The target is an XRE family transcriptional regulator, possibly a single domain of it. Its binding site combines hydrophobic side chains from helices and strands, a strand edge open to hydrogen bonding, and the C-terminal helix with nearby charged residues.

Target sequence: MTIVTTGTAAPQAAPAGKGAGPLLRAWRERRRISQLELALRADSSARHISFIETGRSRPSEEMVLRLAEHLDVPVRERNALLLAAGYAPRFPETPLDDPALDALRTGMERLITGYEPYPALVVDAVYNVLAANRGIMMLMEGVPEELLQPPLNVMRLTLHPRGLAPRIRNLREWRGHLLAQMERQIALHRSEPLRALYEEVAAYPVPEAAPGEEPAEPVPYFALPLQVEHAGRTLSFISSISTFNTPMDVTVAELAIETLLPADPATVKYLQAYVS

Starting minibinder sequence: SEELKEKLKEELKKAEEKIEELKASGLKSPGVELDAMATMHALVEILFSIEENGIKDPEFEKELSEAMDEARALPRKYAEKKFGPNGIKFNNN

The predicted pose of the binder on its target:
């Protein structure tokens, strides 16, 4: 992570931005869109985009934010763009334990509790568990204490050979999905801690074939399910990850709720009997 | 069927005895968590058997429900020992 600092006030000239142009070009190229396409989305011109990217034109604060929005720049990196263009950062980074976020923490805890008996948890950008409901606690039953040491991490718990991995009937497919998901998030957020996690869990051994890896009954699926054994029963889930739609804070923008939706009626019935 | 209902009553009694063993153990053994898990599973299978076979016996159903409530409480006590009294929640106090 690079900390961008504004310099001291210049005596002869107003402080110049540190050049948002190269950063904006890098984001546009990462999204694989042309200057013309970006200009059309941002209600500008390809010439204006080119002048901004080459430093021939200084974008207004509004233009920086508008371009960042259309480039799907993460909230943390929007602050970096503003600073590089010579503007103050727009999005605070409130510590998660700050009293200002008490209503948010309470609301997220209520949300995942209301999802019971189905599993749900709150994670940060590197998949550390910040809160978990009773459905998650059921899945964690029997996991060795050494894997439960803080910070508790959902990717480690899922993929470790002594975690959930031996209980995942479709482990090769599920592991492939999770690794691909992490690769997309690494590319989106440029996160070194997430890269380190990815390298760790990608190195975990993968059994040649787990007992029961193939389904006992062919069932048409409209999505890749997570198939987990619990006490001799196969539970089947569709995973989804939700983020806040309009975050105004870096901390909030980097929170997510993961829910495991039962993929069949037998899983619903078992969870209602076991967890409730 | 009368034979099935009697078998299920025997299984409930075994599960109830196991619940009492687990409560008396002081919840300190790694095997206790796995036993609590297996006990809860056995109770769920009894419940499913009753439903699948249309068995209607209100006293048995009440006893089963009470045993299931007791069995669910055991994993929660383990979670409290591992993570604190509120389980895994935001650490804000």

All structures and binding effects described here were predicted by computation, and none was measured.

In the 93-residue starting binder, helices 2 and 3 lay against the target's C-terminal helix, and the tail loop paired with the backbone of target L130 and A132. Each design below mutated the template, meaning the best binder up to that point.

Design 1 changed A to E at position 38, a helix 2 site with no lasting target contact. It was predicted to bind better and became the template. E38 made no lasting contact either, although binder L34 now touched target G142 and binder M68 eased off target A273. The contacts did not clearly explain the gain.

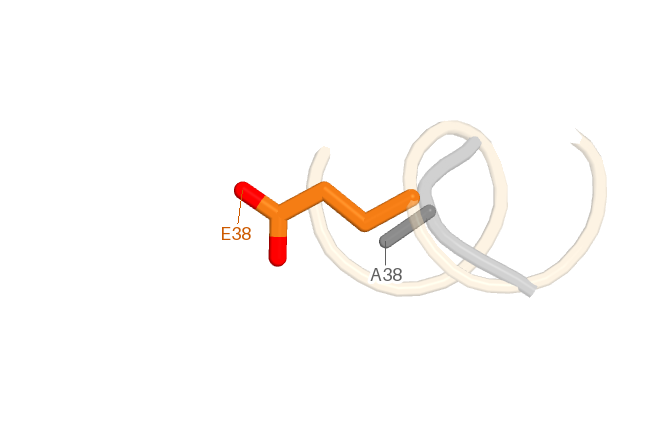
A to E at position 38, with the old side chain gray and the new one orange; target residues, blue in close-ups, are too distant to appear. Only one of the repeated predictions is pictured each time, with dashes for its possible hydrogen bonds; the text goes by what most predictions agree on, which may be fewer bonds.

Design 2 combined F to L at position 48 with R to H at position 72. In helix 2, F48 had rested against target R233, K269, Y270 and A273. In helix 3, R72 had hydrogen-bonded to the backbone of target A273 and Y274. The result was a large predicted loss. No reliable binding position emerged. Two shorter side chains may have loosened the hold on the target's C-terminal helix, but their effects could not be separated.

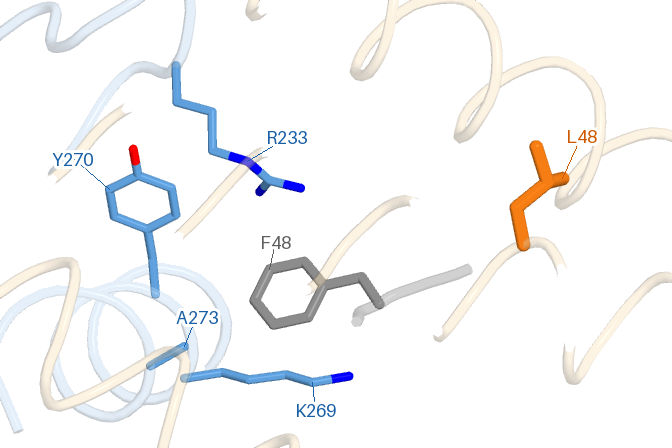
F to L at position 48, overlaid on the template's pose beside target R233, K269, Y270 and A273.

Design 3 made two helix 3 mutations, M to K at position 68 and P to L at position 75. M68 had only grazed target A273, and P75 had touched target E141. A predicted gain made this the new template. K68 hydrogen-bonded to the A273 backbone, and L75 reached target Y274 as well as E141. Binder R72 and K82 added hydrogen bonds to the backbone of target V275 and V143, respectively. Replacing proline may have steadied the helix and improved packing, though neither mutation was tested alone.

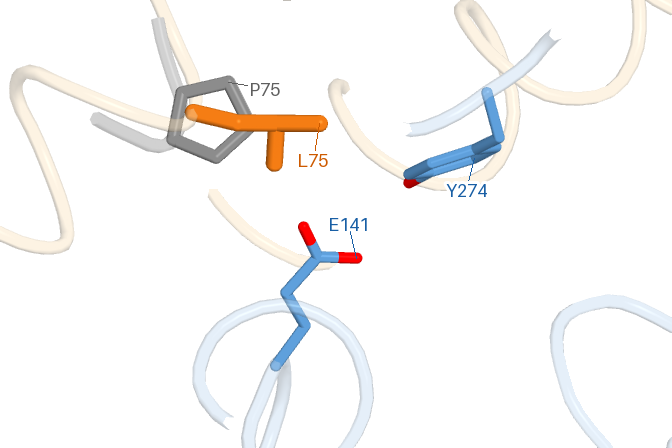
P to L at position 75, with target E141 and Y274.

Design 4 changed E to R at position 51 in helix 2, where glutamate had formed a salt bridge with target K269. Predicted binding was about the same, and the template stayed. R51 found no stable partner, suggesting that the salt bridge was dispensable.

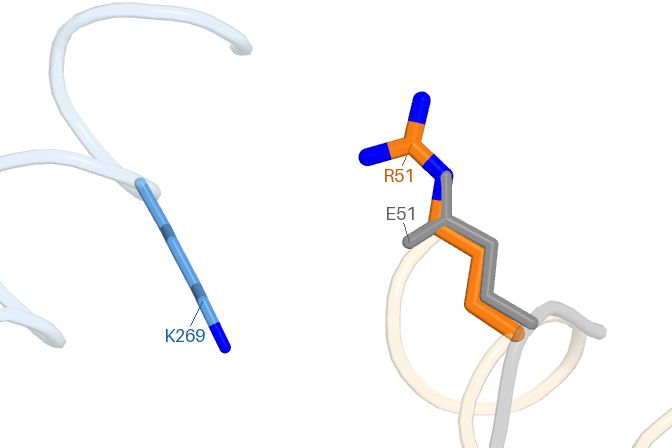
E to R at position 51, with target K269.

Design 5 paired E to N at position 45 with R to K at position 72. E45, in helix 2, had formed a salt bridge with target R233, and R72 had bonded to the target backbone from A273 to V275. The pair made little predicted difference and was not kept. N45 hydrogen-bonded to R233 and K72 to the backbone of target S276, so substitute polar contacts probably compensated.

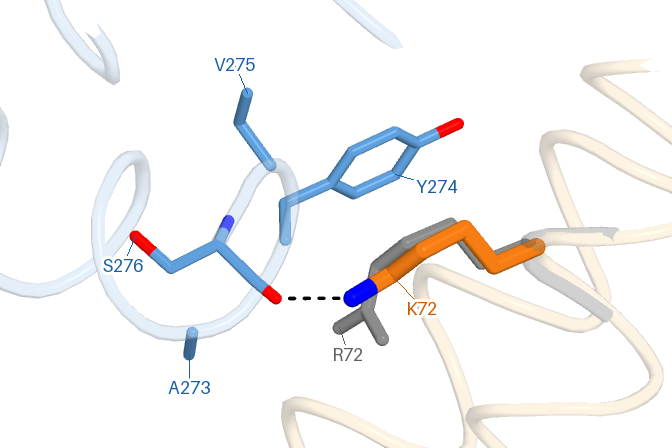
R to K at position 72, with target A273, Y274, V275 and S276.

Design 6 changed F to E at position 48, replacing the ring that lay against target R233, K269, Y270 and A273. It was predicted to bind about as well as the template, which was retained. E48 formed a salt bridge with R233, plausibly offsetting the lost packing.

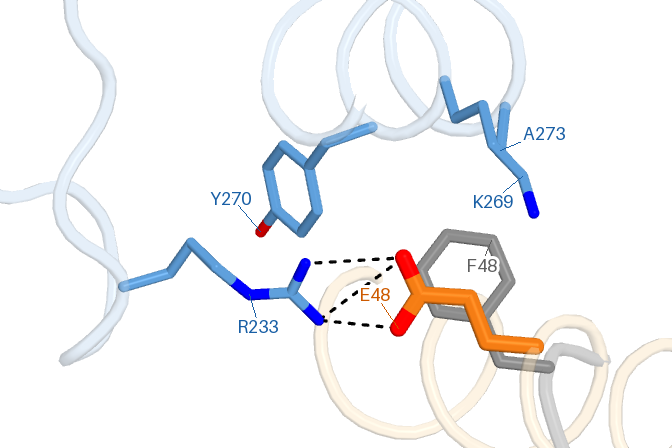
F to E at position 48, with target R233, K269, Y270 and A273.

Design 7 carried E to Q at position 45 and F to S at position 90. E45 had paired with target R233, while F90, in the tail, had nestled among target L96, R105, M108, E109, V122, L130 and A131. This design was predicted to bind far worse and could not be placed reliably. Small, polar serine probably left that largely hydrophobic pocket empty, although a contribution from Q45 could not be excluded.

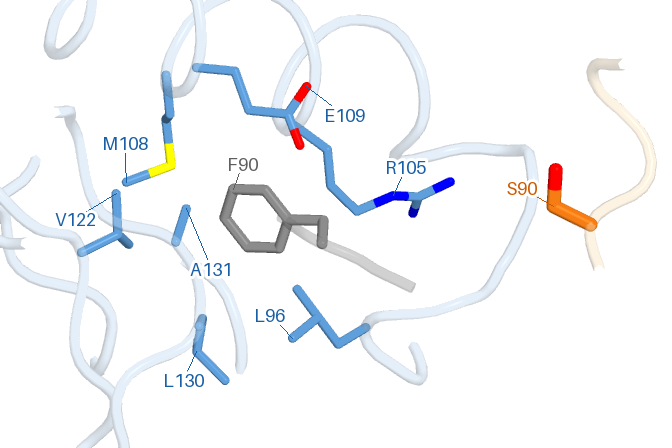
F to S at position 90, overlaid on the template's pose among target L96, R105, M108, E109, V122, L130 and A131.

Design 8 changed M to V at position 40, in helix 2, and K to M at position 68. M40 had touched target Y274, and K68 had bonded to the backbone of target A273. The prediction was essentially unchanged, and neither mutation was adopted. V40 still reached Y274, while M68 only brushed A273. This hinted that the K68 hydrogen bond mattered little, unless valine made up for its loss.

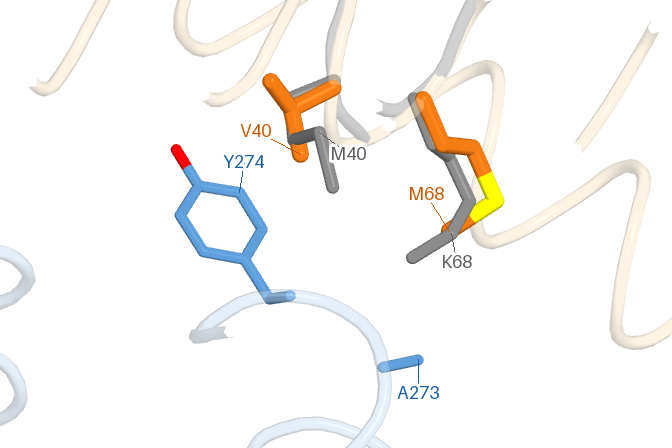
M to V at position 40 and K to M at position 68, with target A273 and Y274.

Design 9 changed E to H at position 33 in helix 2. E33 had leaned on target E141 and hydrogen-bonded to the backbone of target G142. Predicted binding held level, so the template stood. H33 touched both residues without that hydrogen bond, a loss perhaps balanced by removing a negative charge beside E141.

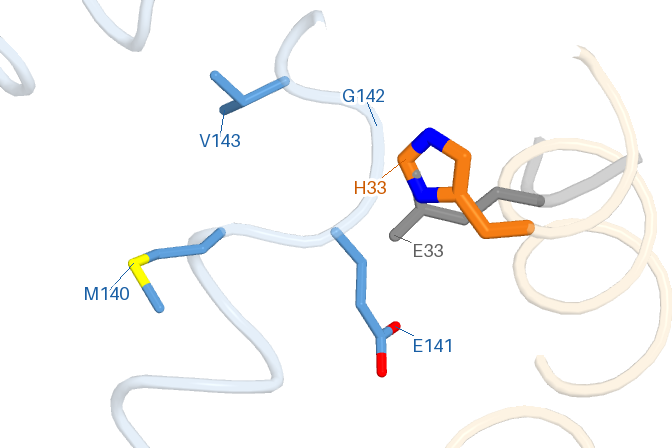
E to H at position 33, with target M140, E141, G142 and V143.

Design 10 changed H to E at position 41 in helix 2. H41 had contacted target A231 and R233, hydrogen-bonding to the A231 backbone and target Y270. Neither a gain nor a loss was predicted, and the template remained. E41 lay against A231 and Y270 and formed a salt bridge with R233, apparently an even trade for the hydrogen bonds.

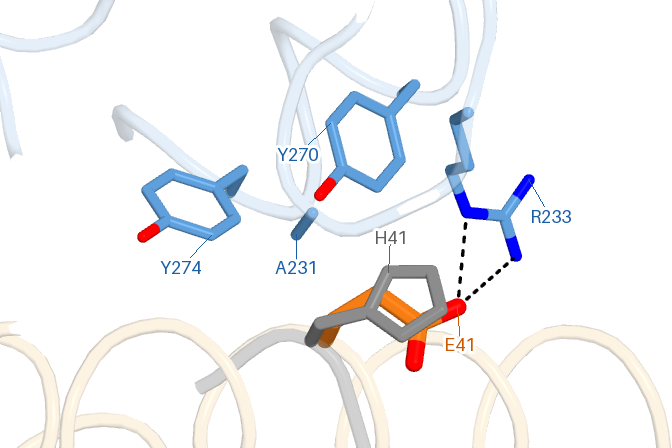
H to E at position 41, with target A231, R233, Y270 and Y274.

Design 11 combined M to F at position 37 with F to Q at position 90. M37, in helix 2, had rested on target H230, and F90 had filled the pocket around target M108, V122 and L130. A large predicted loss followed, with no dependable model of the complex. As in design 7, a polar residue probably suited the pocket poorly, but the bulkier F37 may also have interfered.

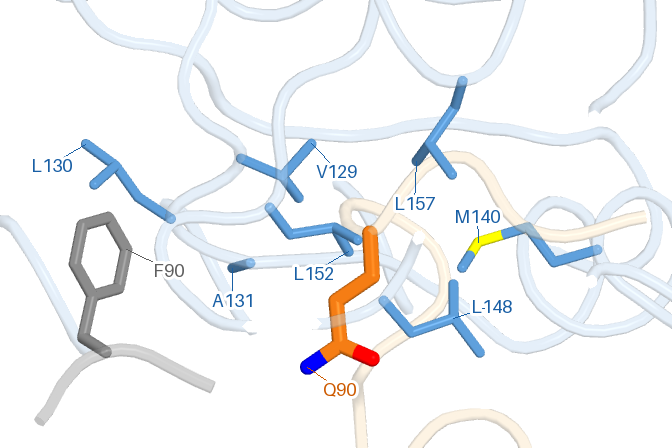
F to Q at position 90, overlaid on the template's pose with target V129, L130, A131, M140, L148, L152 and L157.

Design 12 joined F to L at position 48 with K to E at position 68. F48 had spanned target R233 and the C-terminal helix, where K68 had bonded to the A273 backbone. The pair was predicted to bind much worse, leaving its placement uncertain. Leucine may have offered neither phenylalanine's broad packing nor glutamate's salt bridge, and E68 may have been repelled by carbonyls at the helix end. Neither effect was isolated.

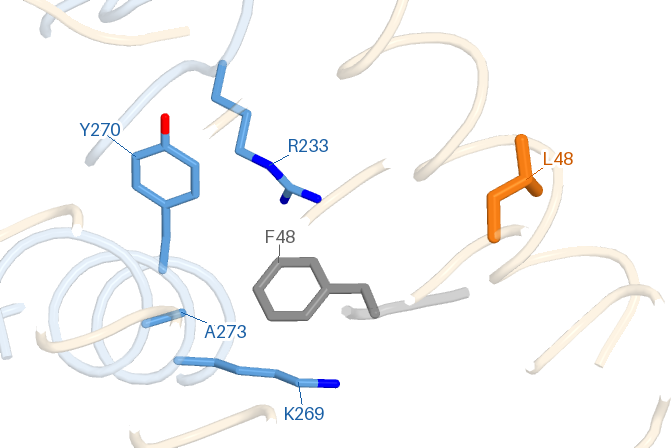
F to L at position 48, overlaid on the template's pose near target R233, K269, Y270 and A273.

Design 13 changed E to Y at position 51, removing the salt bridge to target K269. The predicted loss was large, and no trustworthy bound arrangement was found. Arginine had given up the same bridge without penalty, so the bulky ring was a likelier cause, though no contacts could confirm this.

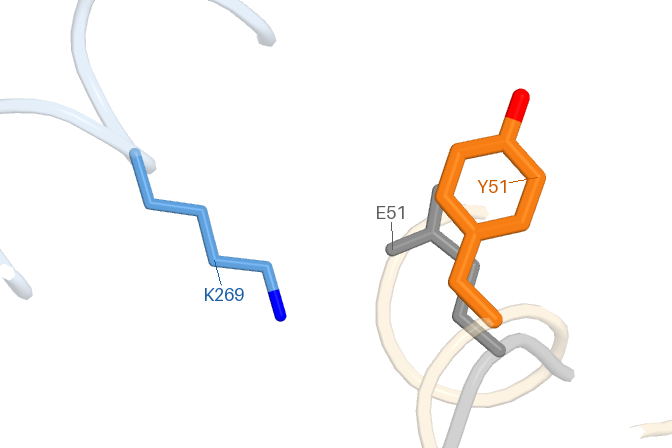
E to Y at position 51, overlaid on the template's pose beside target K269.

Design 14 changed L to Y at position 75, where leucine had touched target E141 and Y274. It was predicted to bind far worse. Y75 kept only the E141 contact, while binder M37 lost target H230 and binder R72 lost target V275. Tyrosine may have been too large, disturbing the seating of both helices.

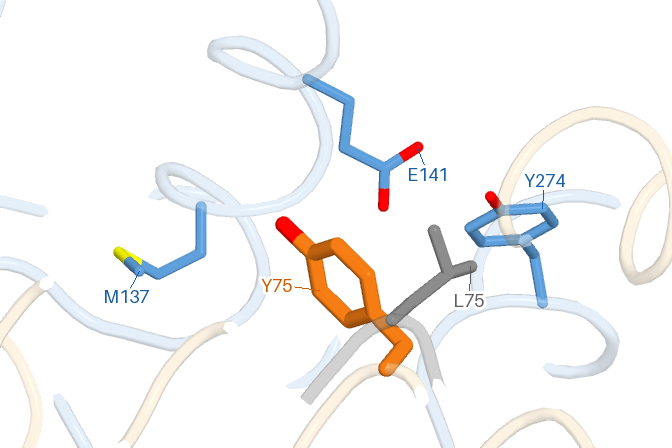
L to Y at position 75, with target M137, E141 and Y274.

Design 15 paired M to H at position 37 with N to S at position 91. M37 had lain against target H230, and N91, in the tail, had no consistent partner. Together they gave a large predicted loss. H37 hydrogen-bonded to target E141 and Y274 instead, and S91 skimmed target E109. Binder E33 and L75 no longer packed against E141, so histidine may have disrupted that patch, though it was not tested alone.

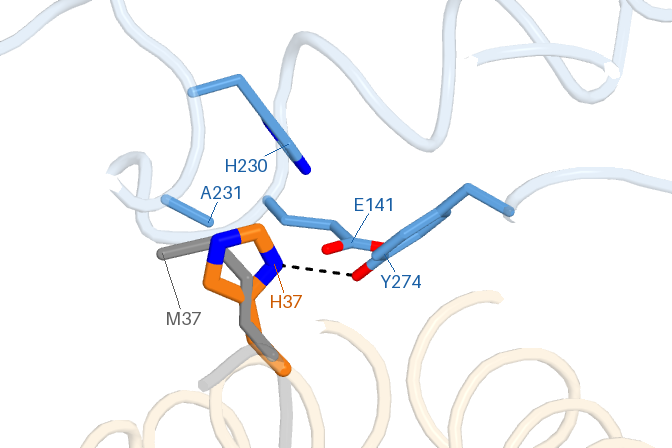
M to H at position 37, with target E141, H230, A231 and Y274.

The best overall was design 3, carrying A to E at position 38, M to K at position 68 and P to L at position 75. It was predicted to bind better than the starting binder, with a confidently modelled interface.

Final sequence: SEELKEKLKEELKKAEEKIEELKASGLKSPGVELDAMETMHALVEILFSIEENGIKDPEFEKELSEAKDEARALLRKYAEKKFGPNGIKFNNN

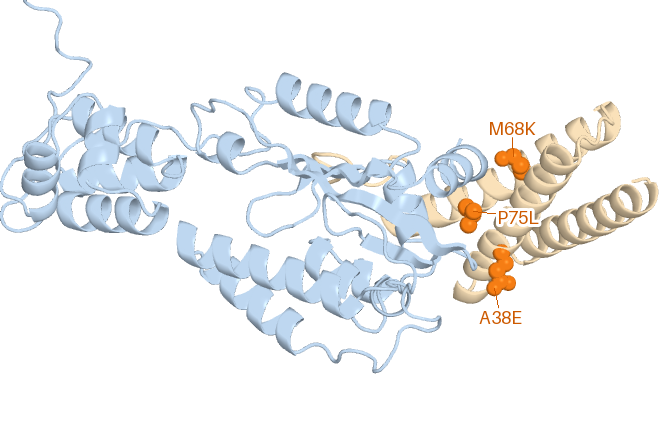
The final complex, with the target pale blue, the binder pale orange and side chains that differ from the start as orange spheres.

The predictions favored a binder with F90 in the target's hydrophobic pocket, supported by F83 and I88, which were never varied. Along helix 3, they favored leucine at 75 and a long, positive hydrogen-bond donor at 72 facing the target's C-terminal backbone. Along helix 2, they favored glutamate over alanine at 38, for unclear reasons, and accepted phenylalanine or glutamate at 48 and polar or acidic residues at 41 and 45, beside target R233. They disfavored tyrosine at binder positions 51 and 75. On the weaker evidence of paired mutations, they also argued against polar residues at 90, leucine at 48 and ring-bearing replacements for M37.